Our starting design is a nanobody of 120 residues, and its target is a beta/gamma crystallin 'Greek key' domain-containing protein from Solitalea koreensis.

Here is the target: MIDNHLPGKYITVYDKCNYSGKQFNLKPGVYGQSQFNSTMYKKVSSIKIPPGFIVKVFTGDDFNGTTAIYTKSVACLDSVFNNNIGSVIIEQVGSRPVGSH

And here is the nanobody: QVQLQESGGGLVQPGGSLRLSCTASESILTLYRIGWYRQISGKERELVARILIRNGKLDYSDSVKGRFTITRDNTKNTVYLQMNSLKRGDTAVYYCNARRIIRLDVYDIWGQGTQVTVSS

The predicted pose of the binder on its target:
């Protein structure tokens, strides 16, 4: 079978562990304080990350504070990041214009 | 790497005006944000004014609102700080700062600073 679909177009953040509760989809991009969804600001507890995505999280606003990088889904964030993510950068591998899709 | 060059500092009487310039070595449209901080002698560096490039949002500290205006000229890769109604308490070294995000990396770039002295 030839599958010409790209990997998913977004990651999903959840306000409860194990991918439950309220959820929001985030496309690749830079999410500082003014760009981050207000209902998920410092409320994220789990993250679904499709293959090909890299998610860098920060405890502070606008990419300050303690940081971590996830390349696979996180069923429950540890105590540093659980309900404590203030900003996010999302990269998708192979998203450059040249030779894309 | 982006480099920042400030100019326009100097000595001015209370009530006077100065205009600071900060020129970037490449397009300011590629930055996350750019603006001005200052360090008053004996204090920590503090925000004066900045522009969030994506949406044009302006941030001013309370101490300068109504007196200072940040603007930009994208064709010259330059941001300006118009400082009016200067007070002795505005005496400080003024620094240009830019934040750039490339993929997952966050870079803060600082200029060397320019002295502003408000004295009679």
């Amino acid at each position: 079978m030839i599958d010409n679909h790209l990997p998913g177009k977004y990651i999903t953040v959840y306000d409860k562990c194990n991918y439950s509760g309220k959820q929001f989809n985030l496309k690749p991009g830079v999410y500082g304080q003014s760009q981050f969804n207000s209902t998920m600001y410092k409320k994220v507890s789990s993250i679904k990350i499709p293959p090909g995505f890299i998610v860098k999280v920060f405890t502070g606003d606008d990419f300050n504070g303690t940081t971590a990088i996830y390349t696979k889904s996180v069923a429950c964030l540890d105590s540093v990041f659980n309900n404590n993510i203030g900003s996010v950068i999302i990269e998708q591998v192979g998203s450059r214009p040249v030779g894309s899709h | 790497q982006v480099q920042l060059q400030e100019s326009g500092g100097g000595l001015v009487q209370p009530g006077g005006s100065l205009r600071l310039s900060c020129t970037a070595s490449e397009s300011i449209l590629t930055l996350y944000r750019i603006g001005w901080y200052r360090q008053i002698s004996g204090k920590e560096r503090e925000l004066v004014a900045r522009i969030l490039i994506r949406n044009g949002k302006l941030d001013y500290s309370d101490s300068v609102k109504g007196r200072f205006t940040i603007t930009r000229d994208n064709t010259k890769n330059t941001v300006y700080l118009q400082m009016n109604s200067l007070k002795r308490g505005d005496t400080a070294v003024y620094y240009c700062n830019a934040r750039r995000i490339i993929r997952l990396d966050v870079y803060d770039i600082w200029g060397q600073g320019t002295q502003v002295t408000v004295s009679s």

Every structure and outcome we discuss is computed, with nothing measured at the bench. Residues are numbered sequentially along each chain, without an antibody scheme.

Let's see how the binder sits. Its Tyr32, in CDR1, and Ile101 and Val106, in CDR3, gather around the target's Phe63. Next door, the target's Asp62 takes a hydrogen bond from Tyr32 and a salt bridge from binder Arg33, while binder Arg99 bonds to the same loop. Further along CDR3, Arg103 pairs with the target's Glu91, and Leu104 lies across the target's strands.

## Candidate 1: K57L and I101V

We begin with two changes. Lys57, in CDR2, has no lasting contact, while Ile101 rests on the target's Val30 and Phe63. Were the binder to take on both, the predicted result would be improved binding.

Leu57 grazes the target's Ser34, and Val101 keeps both hydrophobic partners and adds Ile89. The smaller side chain may settle in more comfortably, though we cannot divide the credit. This becomes our incumbent, the best design so far and the base for further changes.

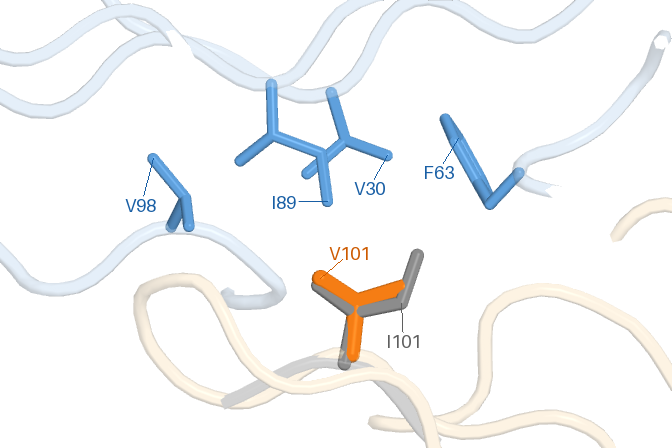
I101V beside target Val30, Phe63 and Ile89, with the old side chain gray, the new one orange and the target's residues blue. Here and below, any dashes link polar atoms that lie close in one sampled model; some don't hold up in repeat predictions, and the text doesn't count them.

## Candidate 2: L52Y and L57K

In CDR2, Leu52 brushes the target's Ser34 and Gln35, and Leu57 just reaches Ser34. The variant with tyrosine at 52 and lysine back at 57 is expected to bind more tightly than the incumbent.

Tyr52 lies against the target's Asp62 and hydrogen-bonds to it, Lys57 rests on Ser34, and binder Tyr32 gains contact with Gln35. An extra partner for the aspartate is a plausible reason, although the changes come together. We carry both forward.

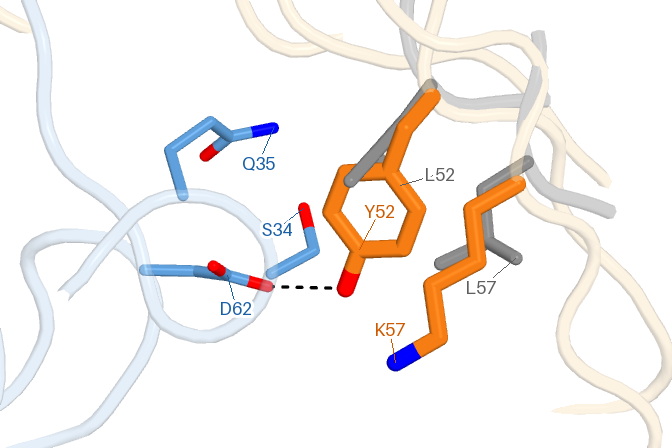
L52Y and L57K near target Ser34, Gln35 and Asp62.

## Candidate 3: Y32N

Now to CDR1. Tyr32 touches the target's Val30, Gly32 and Phe63, and both contacts and hydrogen-bonds to Gln35 and Asp62. The modeled complex suggests that Y32N greatly loosens binding relative to the incumbent.

The binder can no longer be placed reliably. Asparagine is probably too short and polar to cover the surface that the ring covers.

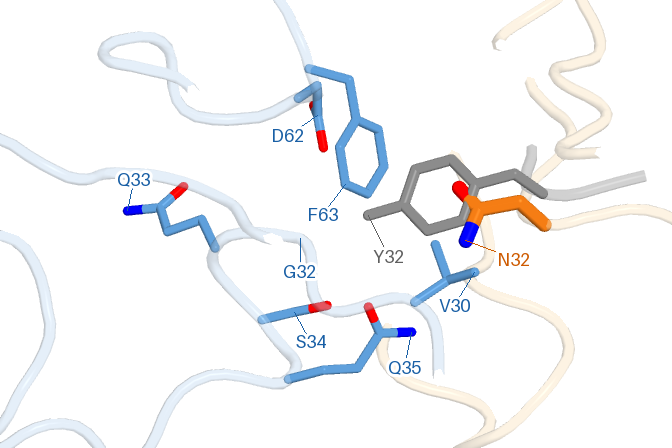
Y32N amid target Val30, Gln35, Asp62 and Phe63.

## Candidate 4: Y32R

What about arginine in place of that ring, between the target's Val30, Phe63 and Asp62? If Y32R were made, predicted binding would be severely compromised.

Arg32 forms a salt bridge with Asp62, bonds to the target's Gln35 and leans on Phe63, but no longer covers Val30 or Gly32. A complementary charge apparently cannot replace the ring's fit.

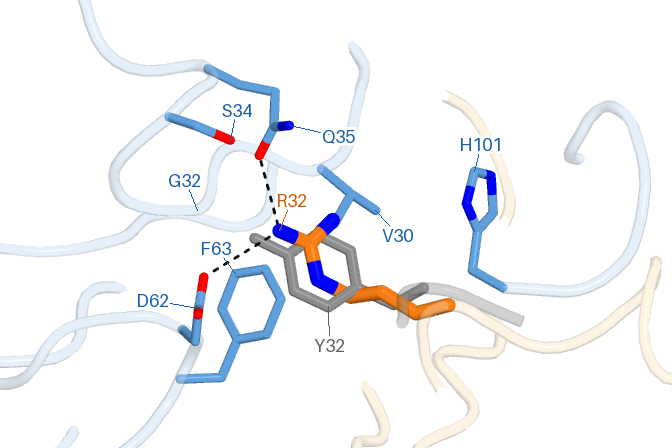
Y32R with target Val30, Gln35, Asp62 and Phe63.

## Candidate 5: T30Y and L104K

Thr30, in CDR1, only skims the target's Gly99. Leu104 nestles against the target's Ile54, Lys56, Ile89 and Glu91, with a backbone hydrogen bond to Lys56. In this binder, the pair of changes sharply reduces predicted binding.

No dependable arrangement emerges. Putting a charge on a largely nonpolar patch is the likelier cause, but the added bulk at 30 may contribute.

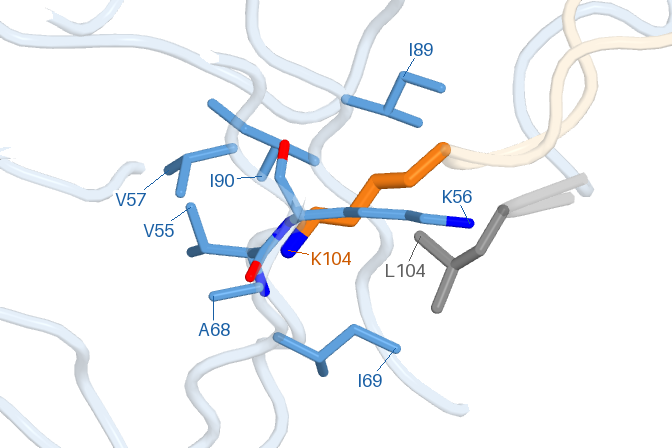
L104K, laid onto the earlier design's pose, near target Lys56, Ile69 and Ile89.

## Candidate 6: Y32Q

Glutamine, a little longer than asparagine, now replaces the tyrosine that spans the target's Val30, Gln35, Asp62 and Phe63. Were the binder to take on Y32Q, we would expect a large loss of binding.

Its position on the target becomes uncertain. An amide can hydrogen-bond, so the missing ingredient is plausibly the broad aromatic face.

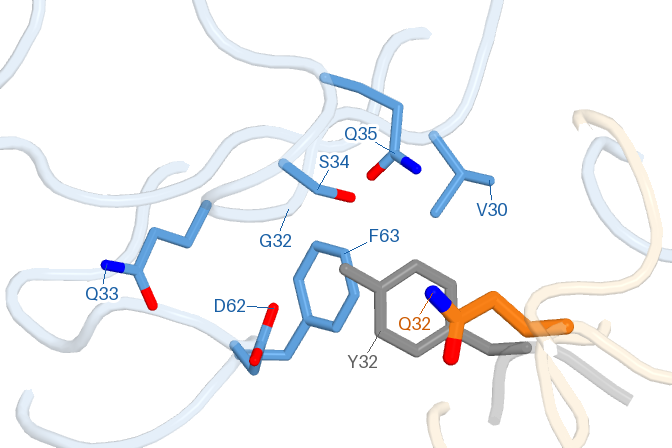
Y32Q among target Val30, Gln35, Asp62 and Phe63.

## Candidate 7: R50A and R99N

Arg50, in CDR2, hardly reaches the target's Asp62, whereas Arg99 hydrogen-bonds to that residue's backbone and to neighboring Asn64. This variant is predicted to bind far less tightly than the incumbent.

Neither new residue keeps a stable contact. Asparagine probably lacks the reach needed at 99, and removing two positive charges near an aspartate may add to the cost.

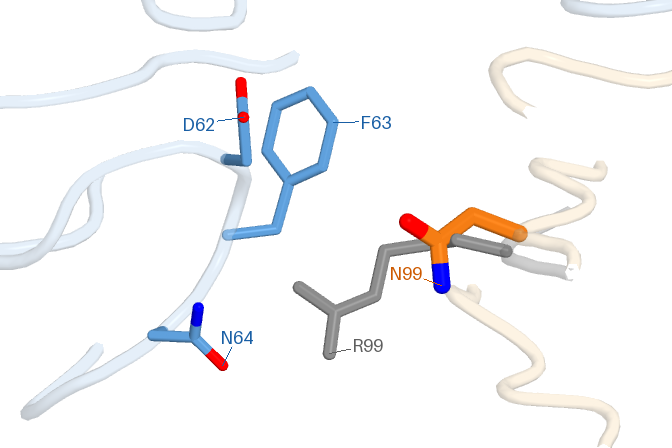
R99N opposite target Asp62, Phe63 and Asn64.

## Candidate 8: Y52E and L104D

Here acids replace Tyr52, which bonds to the target's Asp62, and Leu104, which covers the target's Ile54 and Ile89. The modeling suggests that the pair loosens binding drastically.

We have no trustworthy geometry to inspect. Repulsion is a reasonable guess, since Glu52 would face Asp62 and Asp104 would approach the target's Glu91.

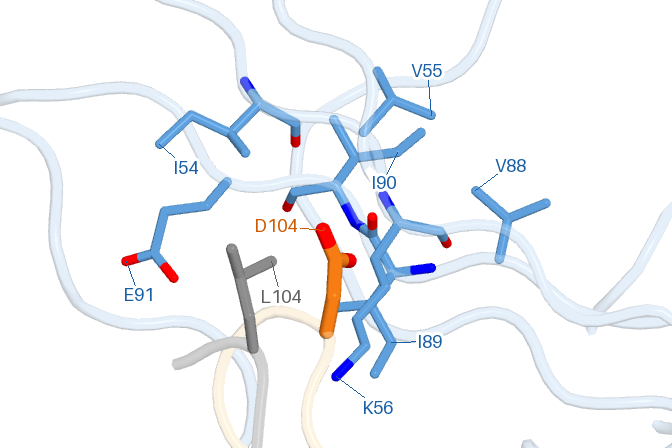
L104D, laid onto the earlier design's pose, near target Ile54, Lys56, Ile89 and Glu91.

## Candidate 9: Y32Q and V106E

Both Tyr32 and Val106 touch the target's Phe63, and the tyrosine also bonds to Gln35 and Asp62. If both changes were made, computed binding would be badly compromised.

Again the complex is unresolved. Y32Q is already very costly alone, so we learn little about glutamate at 106.

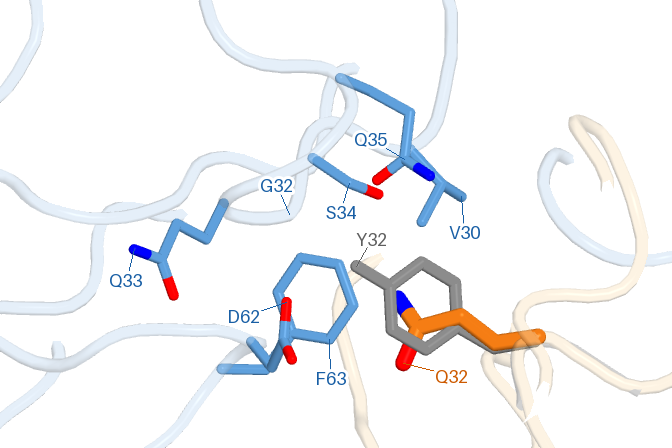
Y32Q, laid onto the earlier design's pose, with target Val30, Gln35, Asp62 and Phe63.

## Candidate 10: R99K

Back in CDR3, Arg99 donates hydrogen bonds to the target's Asn64 and the backbone of Asp62. In this binder, R99K boosts predicted binding.

Lys99 makes the same bonds, while binder Tyr32 stops resting on the target's Gln35. These contacts do not explain the gain, though lysine's compact charged tip may suit the loop better. This is our new incumbent.

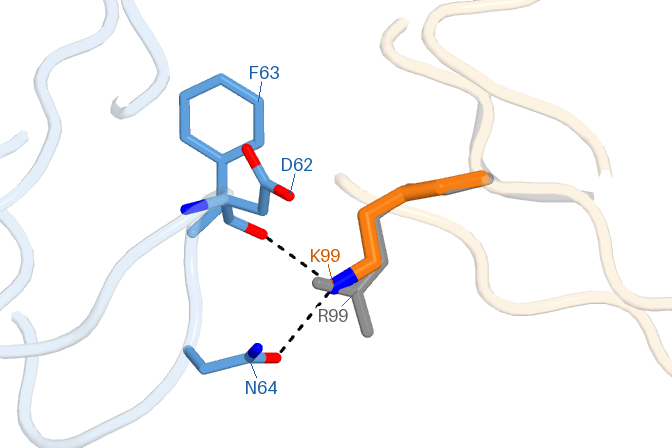
R99K beside target Asp62, Phe63 and Asn64.

## Candidate 11: L104K

This time lysine alone replaces the leucine lying on the target's Ile54, Lys56, Ile89 and Glu91. Were the binder to take on L104K, the expected result would be a loss of binding.

The backbone bond to Lys56 survives, but the side chain leaves its old partners for the target's Ile69. Presumably the patch prefers an uncharged occupant.

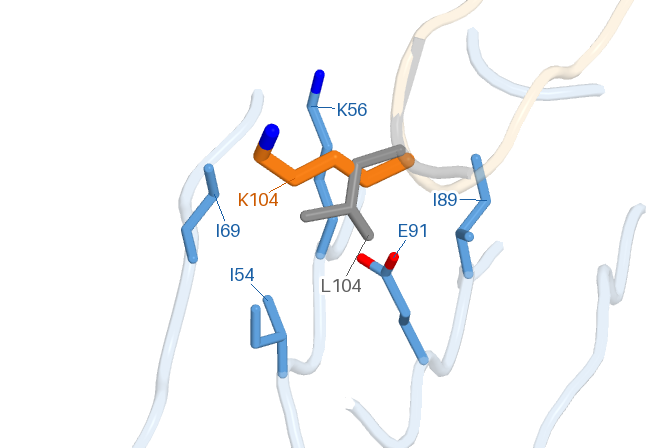
L104K with target Ile54, Lys56, Ile69, Ile89 and Glu91.

## Candidate 12: Y52L and N55D

Tyr52 now contacts the target's Ser34 and Asp62, hydrogen-bonding to the latter. Its CDR2 neighbor Asn55 brushes Ser34 and Gln35. The double variant is expected to bind less tightly than the incumbent.

Both new residues merely graze Ser34 and Gln35, although binder Tyr32 regains its contact with Gln35. Losing the bond to Asp62 probably matters, but the added negative charge could too.

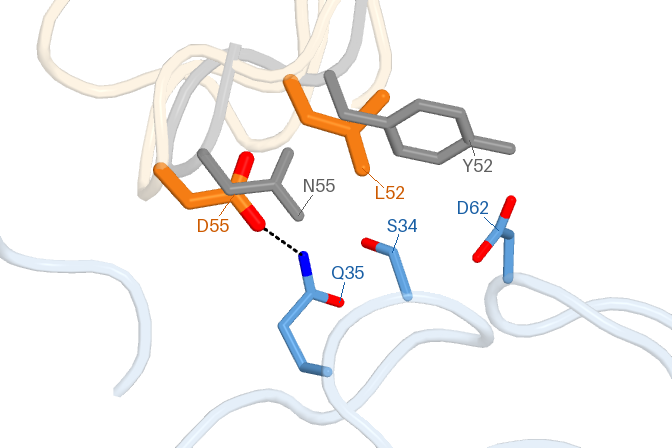
Y52L and N55D near target Ser34, Gln35 and Asp62.

## Candidate 13: Y52Q

Now we change only Tyr52, the partner of the target's Ser34 and Asp62. The modeled complex suggests that Y52Q loosens binding relative to the incumbent.

Yet look at what appears. Gln52 hydrogen-bonds to the target's Ser34 and Gln35. Elsewhere on the binder, Arg50 forms a salt bridge with Asp62, Asn55 bonds to Ser34, and Tyr32 meets Gln35. These additions seem to be worth less than a tyrosine seated against Asp62.

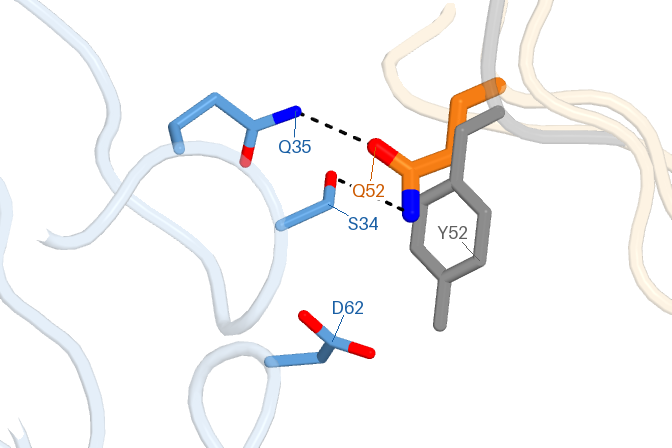
Y52Q beside target Ser34, Gln35 and Asp62.

## Candidate 14: Y32N and Y52I

Both tyrosines hydrogen-bond to the target's Asp62, with Tyr32 also covering Val30 and Phe63, and Tyr52 touching Ser34. If both were replaced this way, predicted binding would be heavily compromised.

Asn32 scarcely reaches the hydrophobic pair, and Ile52 settles on the target's Gln35. On the binder, Arg50 gains a salt bridge to Asp62, but Lys99 loses its bond to that residue's backbone and Val101 leaves Phe63. The rings may therefore help position CDR3 as well.

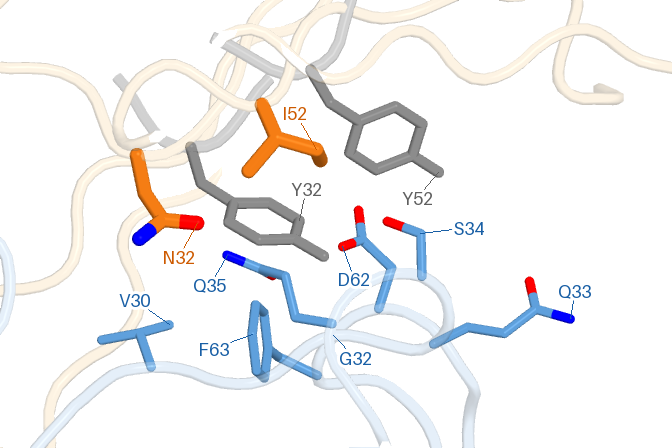
Y32N and Y52I with target Val30, Ser34, Gln35, Asp62 and Phe63.

## Candidate 15: V101F

Val101 sits against the target's Val30, Phe63 and Ile89, and phenylalanine offers a larger hydrophobic group. In this binder, V101F strongly reduces predicted binding.

The ring keeps the same partners, but CDR1 is disturbed. Tyr32 loses its bond and contact with the target's Asp62 while picking up Gln35, and binder Arg33 no longer presses against Asp62. The extra bulk probably nudges CDR1 out of place.

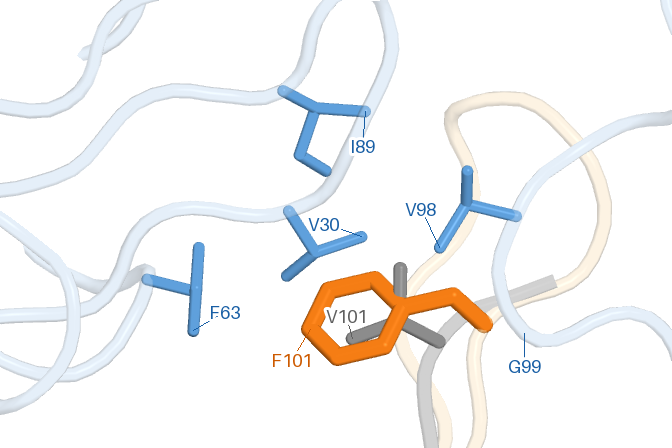
V101F against target Val30, Phe63 and Ile89.

## Candidate 16: Y32R and L104F

These changes affect two patches on the target: Val30, Asp62 and Phe63 under Tyr32, and the strands under Leu104. Were the binder to take on both, the computed result would be a large loss of binding.

Phe104 retains all of leucine's contacts. Arg32 again engages the target's Gln35, Asp62 and Phe63 but misses Val30. Given its earlier showing, Y32R could account for the loss, leaving phenylalanine at 104 an open question.

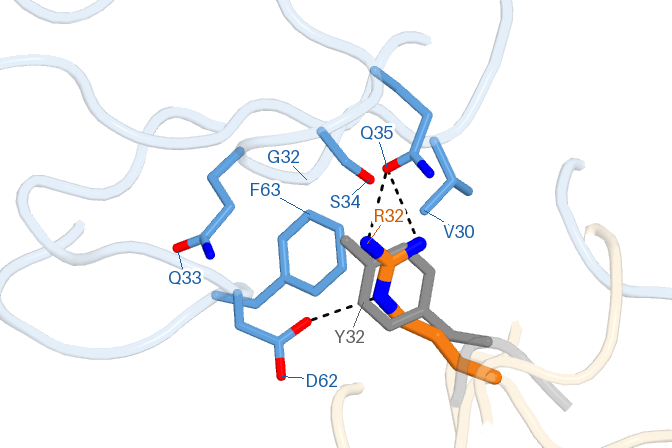
Y32R near target Val30, Gln35, Asp62 and Phe63.

## Candidate 17: N55S

Asn55 makes light contact with the target's Ser34 and Gln35. The N55S variant is predicted to bind about as well as the incumbent.

Ser55 has no persistent partner, which suggests that the asparagine contributes little. The incumbent stays, with Asn55.

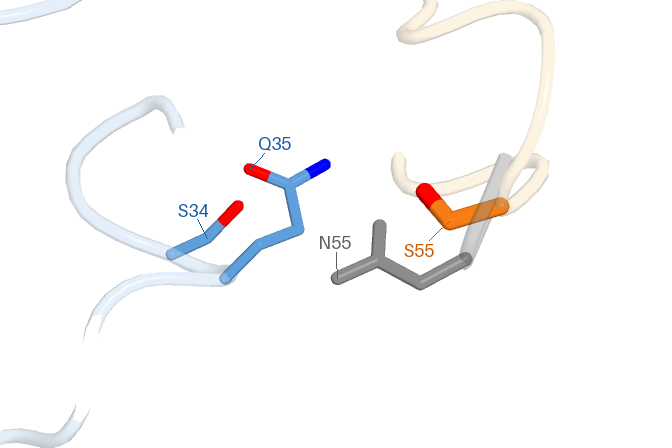
N55S near target Ser34 and Gln35.

## Candidate 18: L104E

Glutamate now replaces the leucine on the target's Ile54, Lys56, Ile89 and Glu91. The modeled complex suggests that L104E greatly loosens binding.

Glu104 still touches Ile54 and Lys56, but loses Ile89, Glu91 and the backbone hydrogen bond. Burying an acid close to Glu91 likely outweighs any attraction to Lys56.

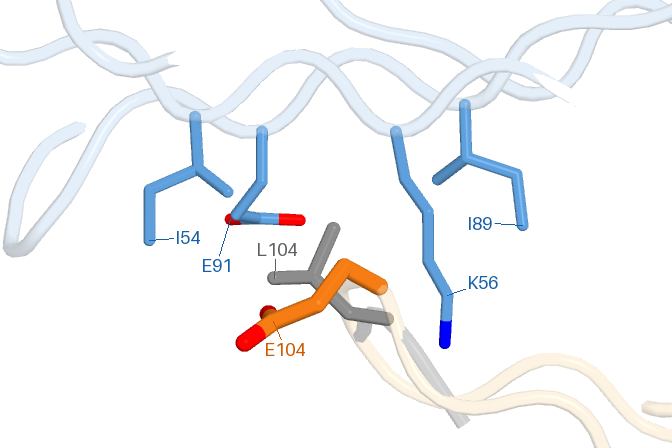
L104E with target Ile54, Lys56, Ile89 and Glu91.

## What this target wants

The best design overall is candidate 10, which differs from the start by L52Y, R99K and I101V. Its interface is modeled with confidence, and its predicted binding is far better than where we began.

Here is its sequence: QVQLQESGGGLVQPGGSLRLSCTASESILTLYRIGWYRQISGKERELVARIYIRNGKLDYSDSVKGRFTITRDNTKNTVYLQMNSLKRGDTAVYYCNAKRVIRLDVYDIWGQGTQVTVSS

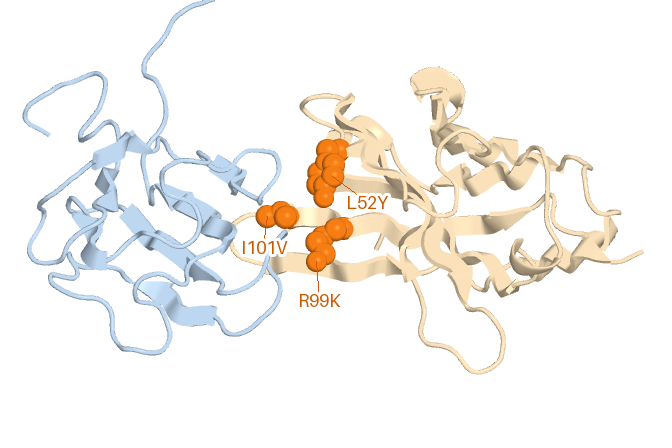
The whole final complex, with the target pale blue, the binder pale orange and the side chains that differ from the start as orange spheres.

So what should you take away? The predictions favor a binder that surrounds the target's Asp62 and covers the hydrophobic surface beside it. On the binder, that means tyrosines at 32 and 52, each offering a ring and a hydroxyl, with Arg33 supplying a salt bridge. Position 99 favors a long, positive hydrogen-bond donor, lysine ahead of arginine.

Along CDR3, the predictions favor a compact hydrophobic residue such as valine at 101, and leucine at 104 over the target's Ile54 and Ile89. Binder Arg103 and Val106 complete the interface, though like Arg33 they are never varied alone. Position 55 appears to tolerate serine.

They argue against trading either tyrosine for an amide, placing arginine at 32, crowding 101 with a ring, or putting either charge at 104. On this surface, well-fitted rings and hydrophobic side chains are predicted to be worth more than the extra polar contacts gained by replacing them.